The starting design was an 82-residue helical minibinder, modelled with its second and third helices lying across strands and loops of its target, a MepB family protein from Rhodococcus sp. KBS0724.

Target sequence: MSSSLPMNADGCTWSTPIPEPEGTVYRRAKTTPTKLGQFVTLWQRSDAGPIRPFDVSDGVELFVVEVYNEEQLGHFIFPVDALVRRGVVSTDFAGGKRAIRVYPPWVTPTSAQALKTQSWQLEFFRPTLCN

Starting binder sequence: PNPEAVRFDAIMQAEIARIKAMKDSKAAYKEIEKLLEKVSDMIAKYPGDSILERLVEDAEEVKDDLEDAIEAEREAAGGENQ

All structures and binding changes described here were computed, not measured in the laboratory.

On binder helix 2, Ser40 hydrogen-bonded to the target's Arg98 and Ile51 backbone, while Ile43 and Ala44 rested against target Ile51 and Pro50, respectively. On helix 3, Glu53, Val56, Glu57 and Glu61 covered a target surface that included Phe39 and Trp43, and Glu60 hydrogen-bonded to the backbone of target Arg98. Acidic side chains along this helix paired with the target's Lys30, Lys35 and Lys97. Each mutant was made from, and compared with, the best design up to that point, called the parent.

The first mutant carried arginine in place of Glu61, phenylalanine in place of Asp68 and glutamine in place of Glu71. Together, these replacements greatly weakened the predicted interaction. Glu61 had lain against target Phe39, and Asp68 and Glu71 had grazed target Gln113, but the mutant could not be placed reliably. Making helix 3 less negative probably suited the basic target surface poorly, although no single replacement could be blamed.

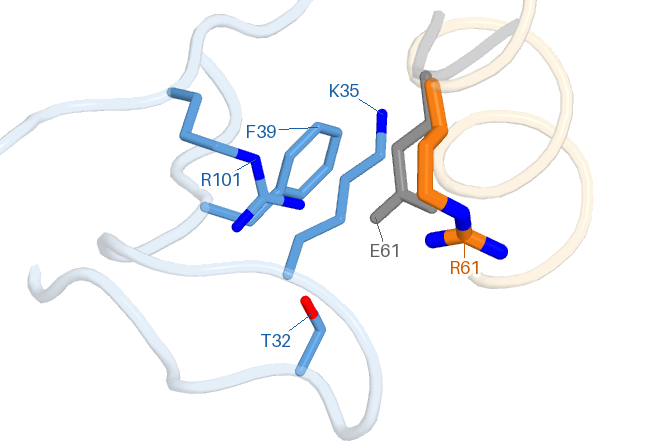
Arginine in place of Glu61, laid onto the parent's pose, with the old side chain gray, the new one orange, and target Thr32, Lys35, Phe39 and Arg101 blue. Here and below, any dashes link polar atoms that lie close in one sampled model; a bond that most other predictions lack is treated as absent in the text.

The outcome of isoleucine in place of Glu57, with glutamate in place of Lys63, was a large gain in predicted binding. Position 57 gave up a salt bridge to target Lys30 and nestled against the target's Phe39, Ala99 and Ile100, a nonpolar patch suited to a branched hydrocarbon. Lys63 had sat near the like charge of target Arg98, whereas Glu63 paired with target Lys97. Binder Ser40 also gained a hydrogen bond between its backbone and that of target Ile51. Better packing and better charge matching may both have contributed, and this mutant became the parent.

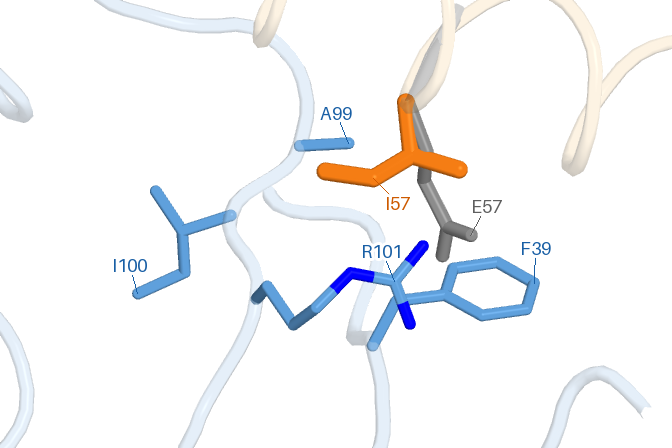
Isoleucine in place of Glu57 beside target Phe39, Ala99, Ile100 and Arg101, with the old binder laid onto the new pose.

When methionine was put in place of Glu67, modelled binding weakened sharply. The glutamate had formed a salt bridge with target Lys97, which methionine only brushed. A long, flexible side chain was apparently no substitute for the negative charge.

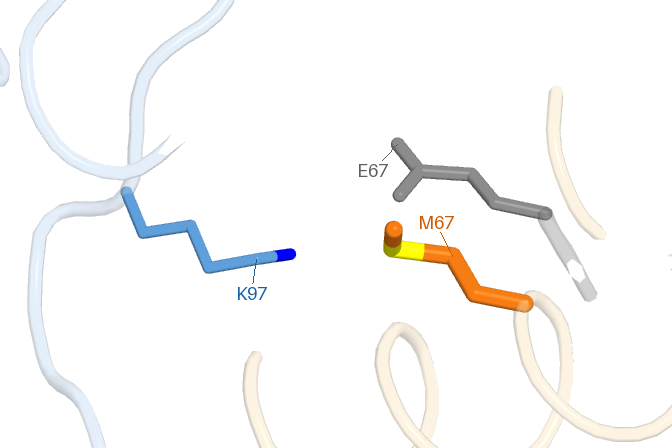
Methionine in place of Glu67, with target Lys97.

In the computed complex, the mutant with histidine in place of Leu36 bound far less favorably than the parent. Both side chains made only glancing contact with target Arg98, so the local contacts explained little. Elsewhere, the binder lost the backbone-to-backbone bond from Ser40 to target Ile51, the packing of Ala44 on target Pro50 and the salt bridge from Glu63 to target Lys97, suggesting an indirect effect on how the helices sat.

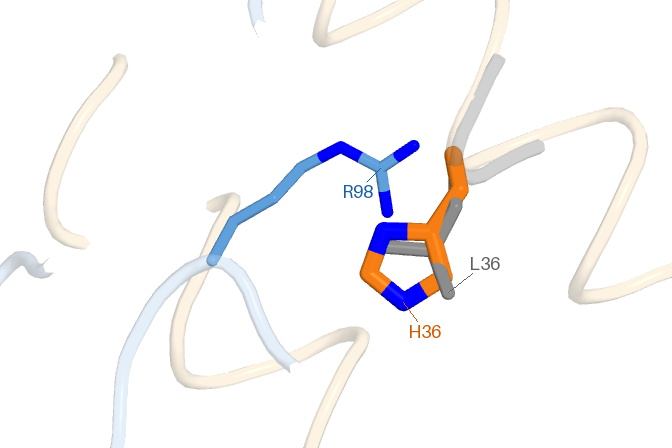
Histidine in place of Leu36, with target Arg98.

The next mutant combined isoleucine in place of Leu36, glutamate in place of Ile57 and lysine in place of Glu63. According to the structural model, binding decreased greatly. Position 36 still only skimmed target Arg98. In a shifted pose, Glu57 kept contact with target Phe39 but not Ala99 or Ile100, and Lys63 again faced target Arg98 instead of pairing with target Lys97. Restoring the starting residues at 57 and 63 plausibly undid the earlier gain, though the effect of Ile36 was not isolated.

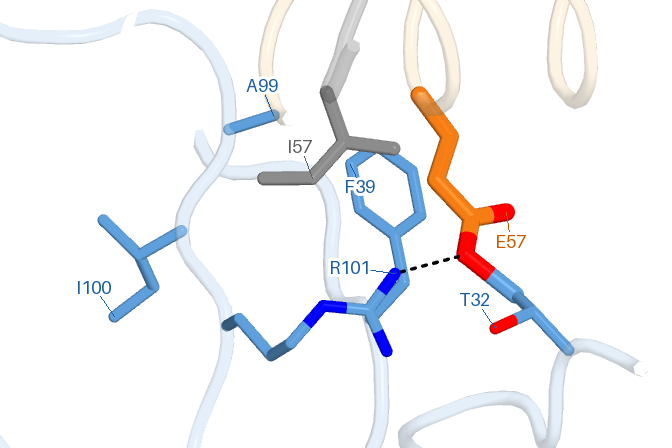
Glutamate in place of Ile57, with target Thr32, Phe39, Ala99, Ile100 and Arg101.

Glutamate in place of Asp68 hurt predicted binding badly. The aspartate had scarcely reached target Gln113, whereas the longer glutamate packed against it, made a backbone hydrogen bond with it and paired with target Lys35. The binder shifted, however, and Ser40 lost its backbone-to-backbone bond with target Ile51 and its bond to target Arg98. New contacts at one end of the interface seemed to have cost more valuable ones at the other.

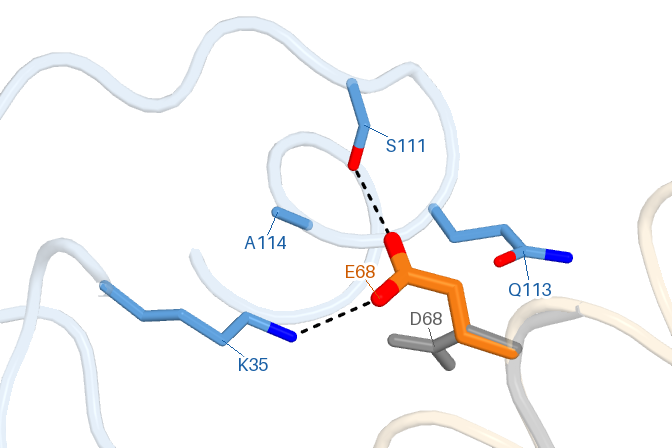
Glutamate in place of Asp68 near target Lys35, Ser111, Gln113 and Ala114, with the old binder laid onto the new pose.

The main point about tyrosine in place of Asp41, combined with aspartate in place of Glu53, was that it greatly weakened the modelled interaction. Glu53 had paired with target Lys30 and lain against target Thr41 and Trp43. Aspartate, with the same charge but one methylene fewer, found no steady partner. The pose shifted, and Tyr41 only grazed target Pro50, on which Asp41 had rested. Lost reach at position 53 was a plausible cause, but it was not tested alone.

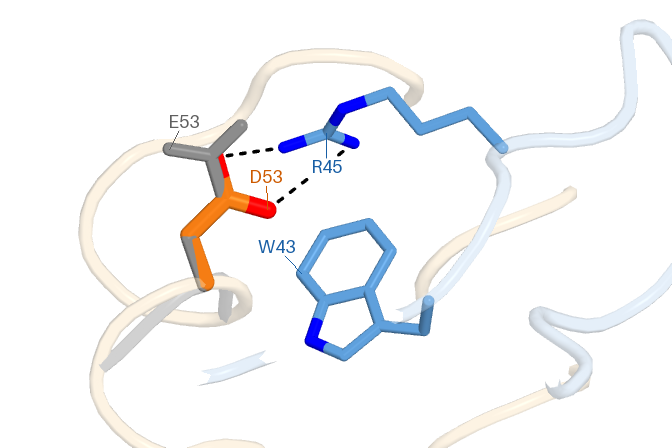
Aspartate in place of Glu53 near target Trp43 and Arg45, with the old binder laid onto the new pose.

The outcome of tryptophan in place of Ile43, phenylalanine in place of Glu53 and tryptophan in place of Arg54 was a large loss of predicted binding. In the parent, Ile43 had touched the target's Trp43 and Ile51, Glu53 had paired with target Lys30, and Arg54 had leaned on target Thr32. No dependable arrangement emerged for the mutant. The bulky rings may have crowded a surface that was already closely fitted.

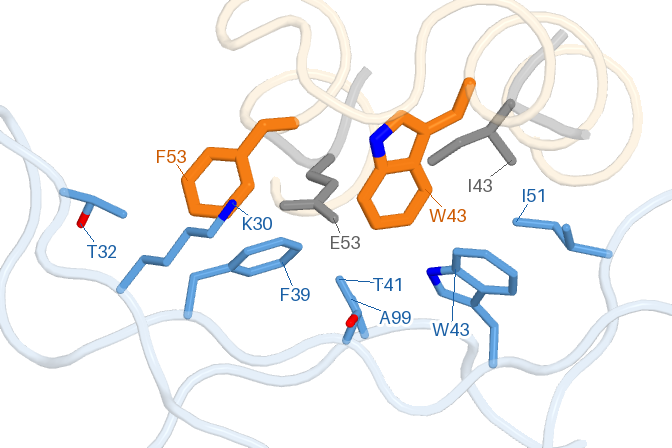
Phenylalanine in place of Glu53 and tryptophan in place of Ile43, with target residues including Lys30, Phe39, Thr41, Trp43 and Ile51.

When valine was put in place of Ile43 and arginine in place of Glu53, computed binding weakened. The binder adopted a different pose, in which neither new residue kept a steady contact with the target. Valine offered less surface to the target's Trp43 and Ile51, and arginine reversed the charge that had complemented target Lys30, so either could have unsettled the earlier arrangement.

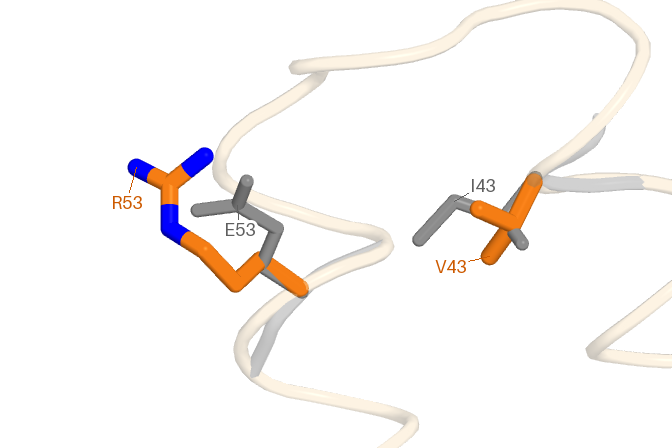
Arginine in place of Glu53 and valine in place of Ile43, with the old binder laid onto the new pose and no target residue close enough to draw.

A mutant with glycine in place of Glu60, glutamine in place of Glu61 and aspartate in place of Glu63 bound far less favorably than the parent in the model. Glu60 had held target Arg98 by both backbone and side chain, Glu61 had paired with target Lys35 and Arg101, and Glu63 with target Lys97. The mutant's position on the target was uncertain. Removing or shortening these acids probably disrupted the charge network, and glycine may also have loosened the helix.

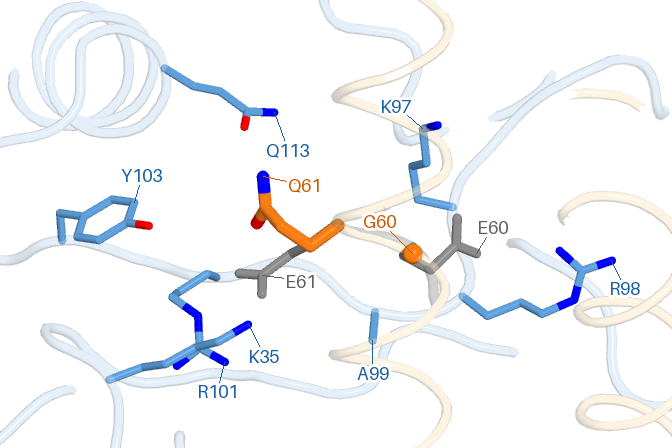
Glutamine in place of Glu61 and glycine in place of Glu60, laid onto the parent's pose, with target residues including Lys35, Lys97, Arg98 and Arg101.

According to the structural model, lysine in place of Asp64 decreased binding greatly. The aspartate's salt bridge to target Lys97 disappeared, and the new lysine made only marginal contact with target Lys97 and Thr117. As at position 67, this stretch of helix 3 appeared to need an acid opposite the target's lysine.

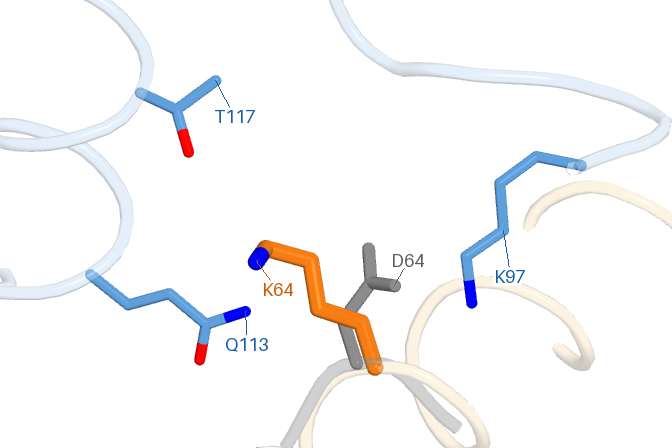
Lysine in place of Asp64, with target Lys97, Gln113 and Thr117.

Lysine in place of Glu15, isoleucine in place of Lys38 and tyrosine in place of Asp41 together helped predicted binding, and this mutant became the parent. Positions 15 and 38 had no steady target contact before or after. Tyr41, like the aspartate, lay against target Pro50. Aromatic rings often pack well on proline, but the contacts did not establish which replacement mattered. The same tyrosine had fared poorly alongside Asp53, which cast further suspicion on that aspartate.

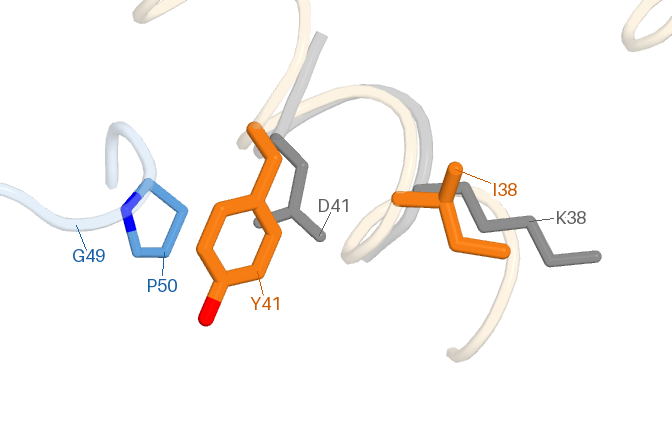
Tyrosine in place of Asp41 and isoleucine in place of Lys38, with target Gly49 and Pro50.

The thing to know about glutamate in place of Ser40, with asparagine in place of Glu53, was that it severely weakened the predicted interaction. The binder sat differently. Glu40 formed a salt bridge with target Arg98 but lacked the serine's close association with target Ile51. Asn53 lay against that isoleucine, away from the target's Lys30, Phe39, Thr41 and Trp43. The new ion pair apparently did not repay the contacts surrendered.

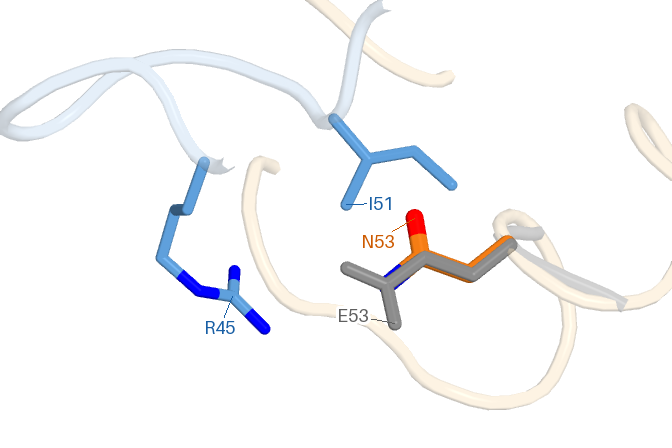
Asparagine in place of Glu53 near target Arg45 and Ile51, with the old binder laid onto the new pose.

The outcome of aspartate in place of Glu60 was a large loss of computed binding. The glutamate had lain along target Lys97 while engaging both the backbone and the charged group of target Arg98. Aspartate instead sat against target Phe39 and Ala99, poor company for a carboxylate, and in the shifted pose binder Ser40 lost hydrogen bonds as well. Since the charge was unchanged, side-chain length was the likely requirement.

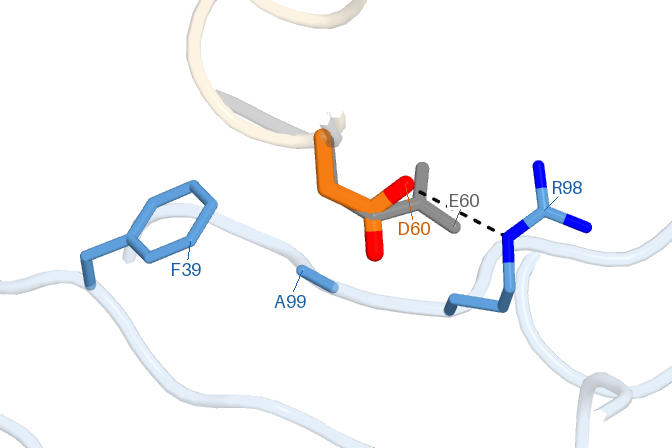
Aspartate in place of Glu60 near target Phe39, Arg98 and Ala99, with the old binder laid onto the new pose.

When leucine was put in place of Tyr41 and glycine in place of Asp68, binding was expected to weaken greatly. Tyr41 had rested on target Pro50, and in this parent Asp68 hydrogen-bonded to target Gln113. The model gave no trustworthy placement for the mutant, so loss of the ring, loss of the hydrogen bond and a more flexible helix all remained possible explanations.

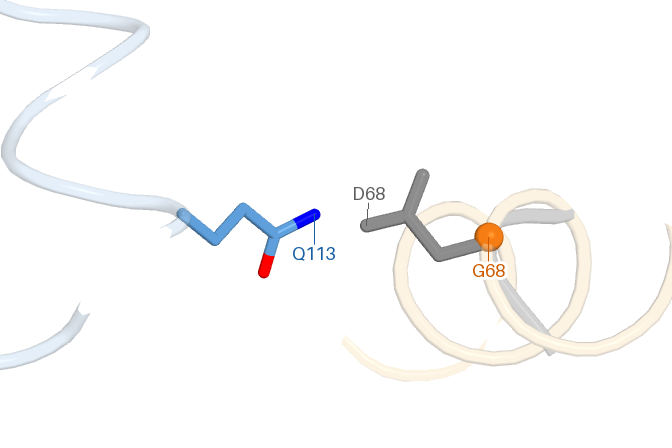
Glycine in place of Asp68, laid onto the parent's pose, with target Gln113.

In the modelled complex, the mutant with isoleucine in place of Ser40 bound far less favorably than the parent. Isoleucine touched the target's Pro50, Ile51 and Arg98 but kept none of the serine's hydrogen bonds. As the pose shifted, binder Tyr41 and Ala44 left target Pro50, and binder Ile43 left target Ile51. A small polar residue here probably allowed helix 2 to approach closely enough for the backbones to meet.

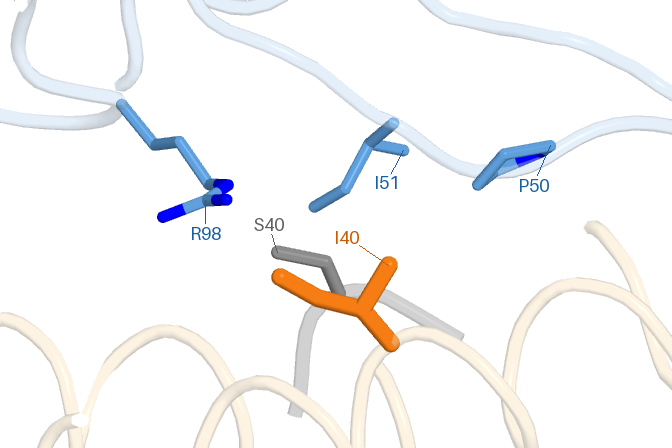
Isoleucine in place of Ser40, with target Pro50, Ile51 and Arg98.

According to the model, glutamine in place of Glu53, with aspartate in place of Glu67, decreased binding greatly. In a different pose, Gln53 had no lasting target contact, and Asp67 paired with the target's Lys35 rather than Lys97. Both replacements looked conservative, yet one removed a charge and the other shortened a side chain, and either may have disturbed the alignment of helix 3.

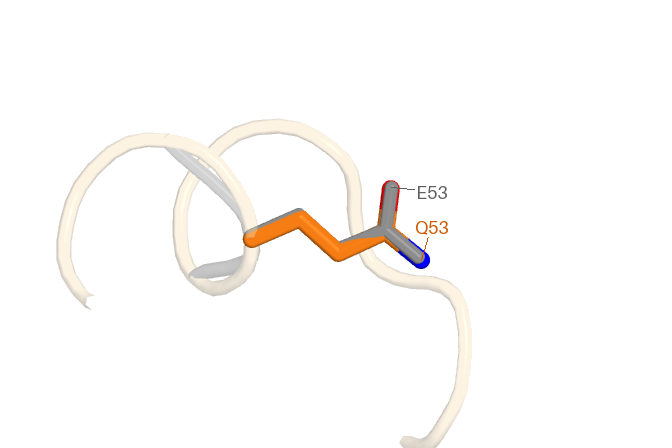
Glutamine in place of Glu53, with the old binder laid onto the new pose and no target residue near enough to draw.

Tyrosine in place of Ile57, alanine in place of Glu60 and aspartate in place of Glu61 together hurt predicted binding severely. The pose shifted, and Tyr57 lay against the target's Lys30, Phe39 and Thr41, no longer touching its Ala99 and Ile100. Ala60 met target Phe39 but lacked the glutamate's bonds to target Arg98. Asp61 retained salt bridges to target Lys35 and Arg101, which made the other replacements the likelier causes.

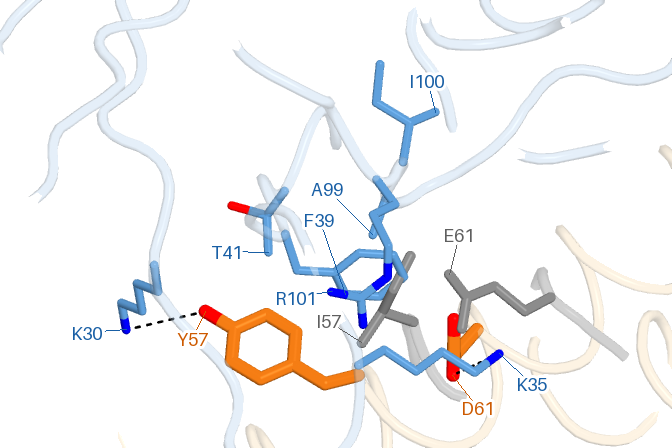
Tyrosine in place of Ile57 and aspartate in place of Glu61, with target residues including Lys30, Lys35, Phe39, Thr41 and Arg101.

The point to note about glutamate in place of Asp65 was that it strengthened the predicted interaction, and the replacement was kept. Either acid only brushed target Gln113, so direct contact did not explain the gain. Binder Pro47 newly met target Trp43, and binder Ile57 reached target Arg101. Glutamate favors a helix more than aspartate does and may have helped the binder settle.

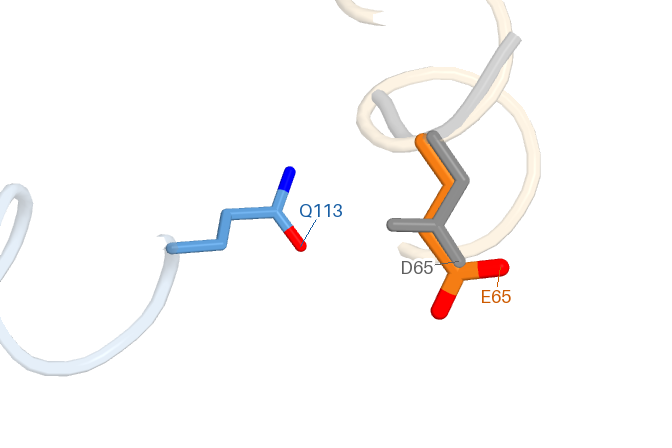
Glutamate in place of Asp65, with target Gln113.

This mutant was the best design overall, with a confidently modelled interface and far better predicted binding than the starting design. It carried lysine in place of Glu15, isoleucine in place of Lys38, tyrosine in place of Asp41, isoleucine in place of Glu57, glutamate in place of Lys63 and glutamate in place of Asp65.

Final binder sequence: PNPEAVRFDAIMQAKIARIKAMKDSKAAYKEIEKLLEIVSYMIAKYPGDSILERLVIDAEEVEDELEDAIEAEREAAGGENQ

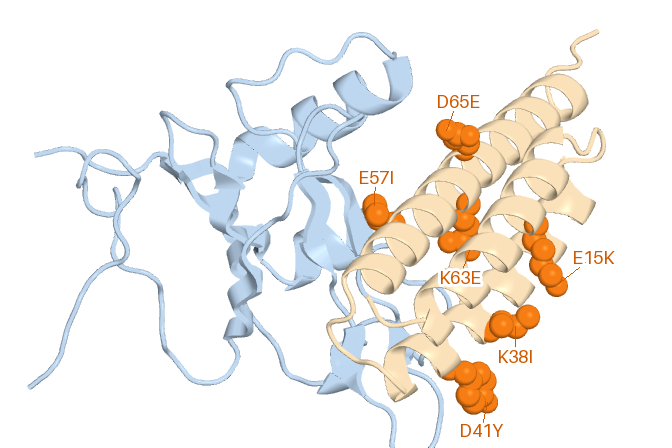
The whole final complex, with the target pale blue, the binder pale orange and the side chains that differ from the start shown as orange spheres.

Against this target, the predictions favored a closely fitted nonpolar center bordered by acids. On helix 2, they favored a small, hydrogen-bonding serine at position 40 beside target Ile51 and Arg98, with Tyr41, Ile43 and Ala44 covering the target's Pro50, Ile51 and Trp43. On helix 3, the better designs had a branched hydrophobic residue, Ile57, on the target's Phe39, Ala99 and Ile100. Around it, binder Glu53 met target Lys30, Glu60 met target Arg98, Glu61 met target Lys35 and Arg101, and Glu63, Asp64 and Glu67 gathered around target Lys97. Single replacements supported Leu36, Ser40, Glu60, Asp64, Glu65, Glu67 and Asp68, while the other preferences rested on combined changes.

The predictions disfavored positive charge facing the target's lysines and arginines, neutral residues in place of the paired acids, and added bulk at the close-fitting center. Even aspartate and glutamate were not interchangeable: the longer acid was preferred at positions 60 and 65, and the shorter at 68, where extra contacts came with a shift in how the whole binder sat.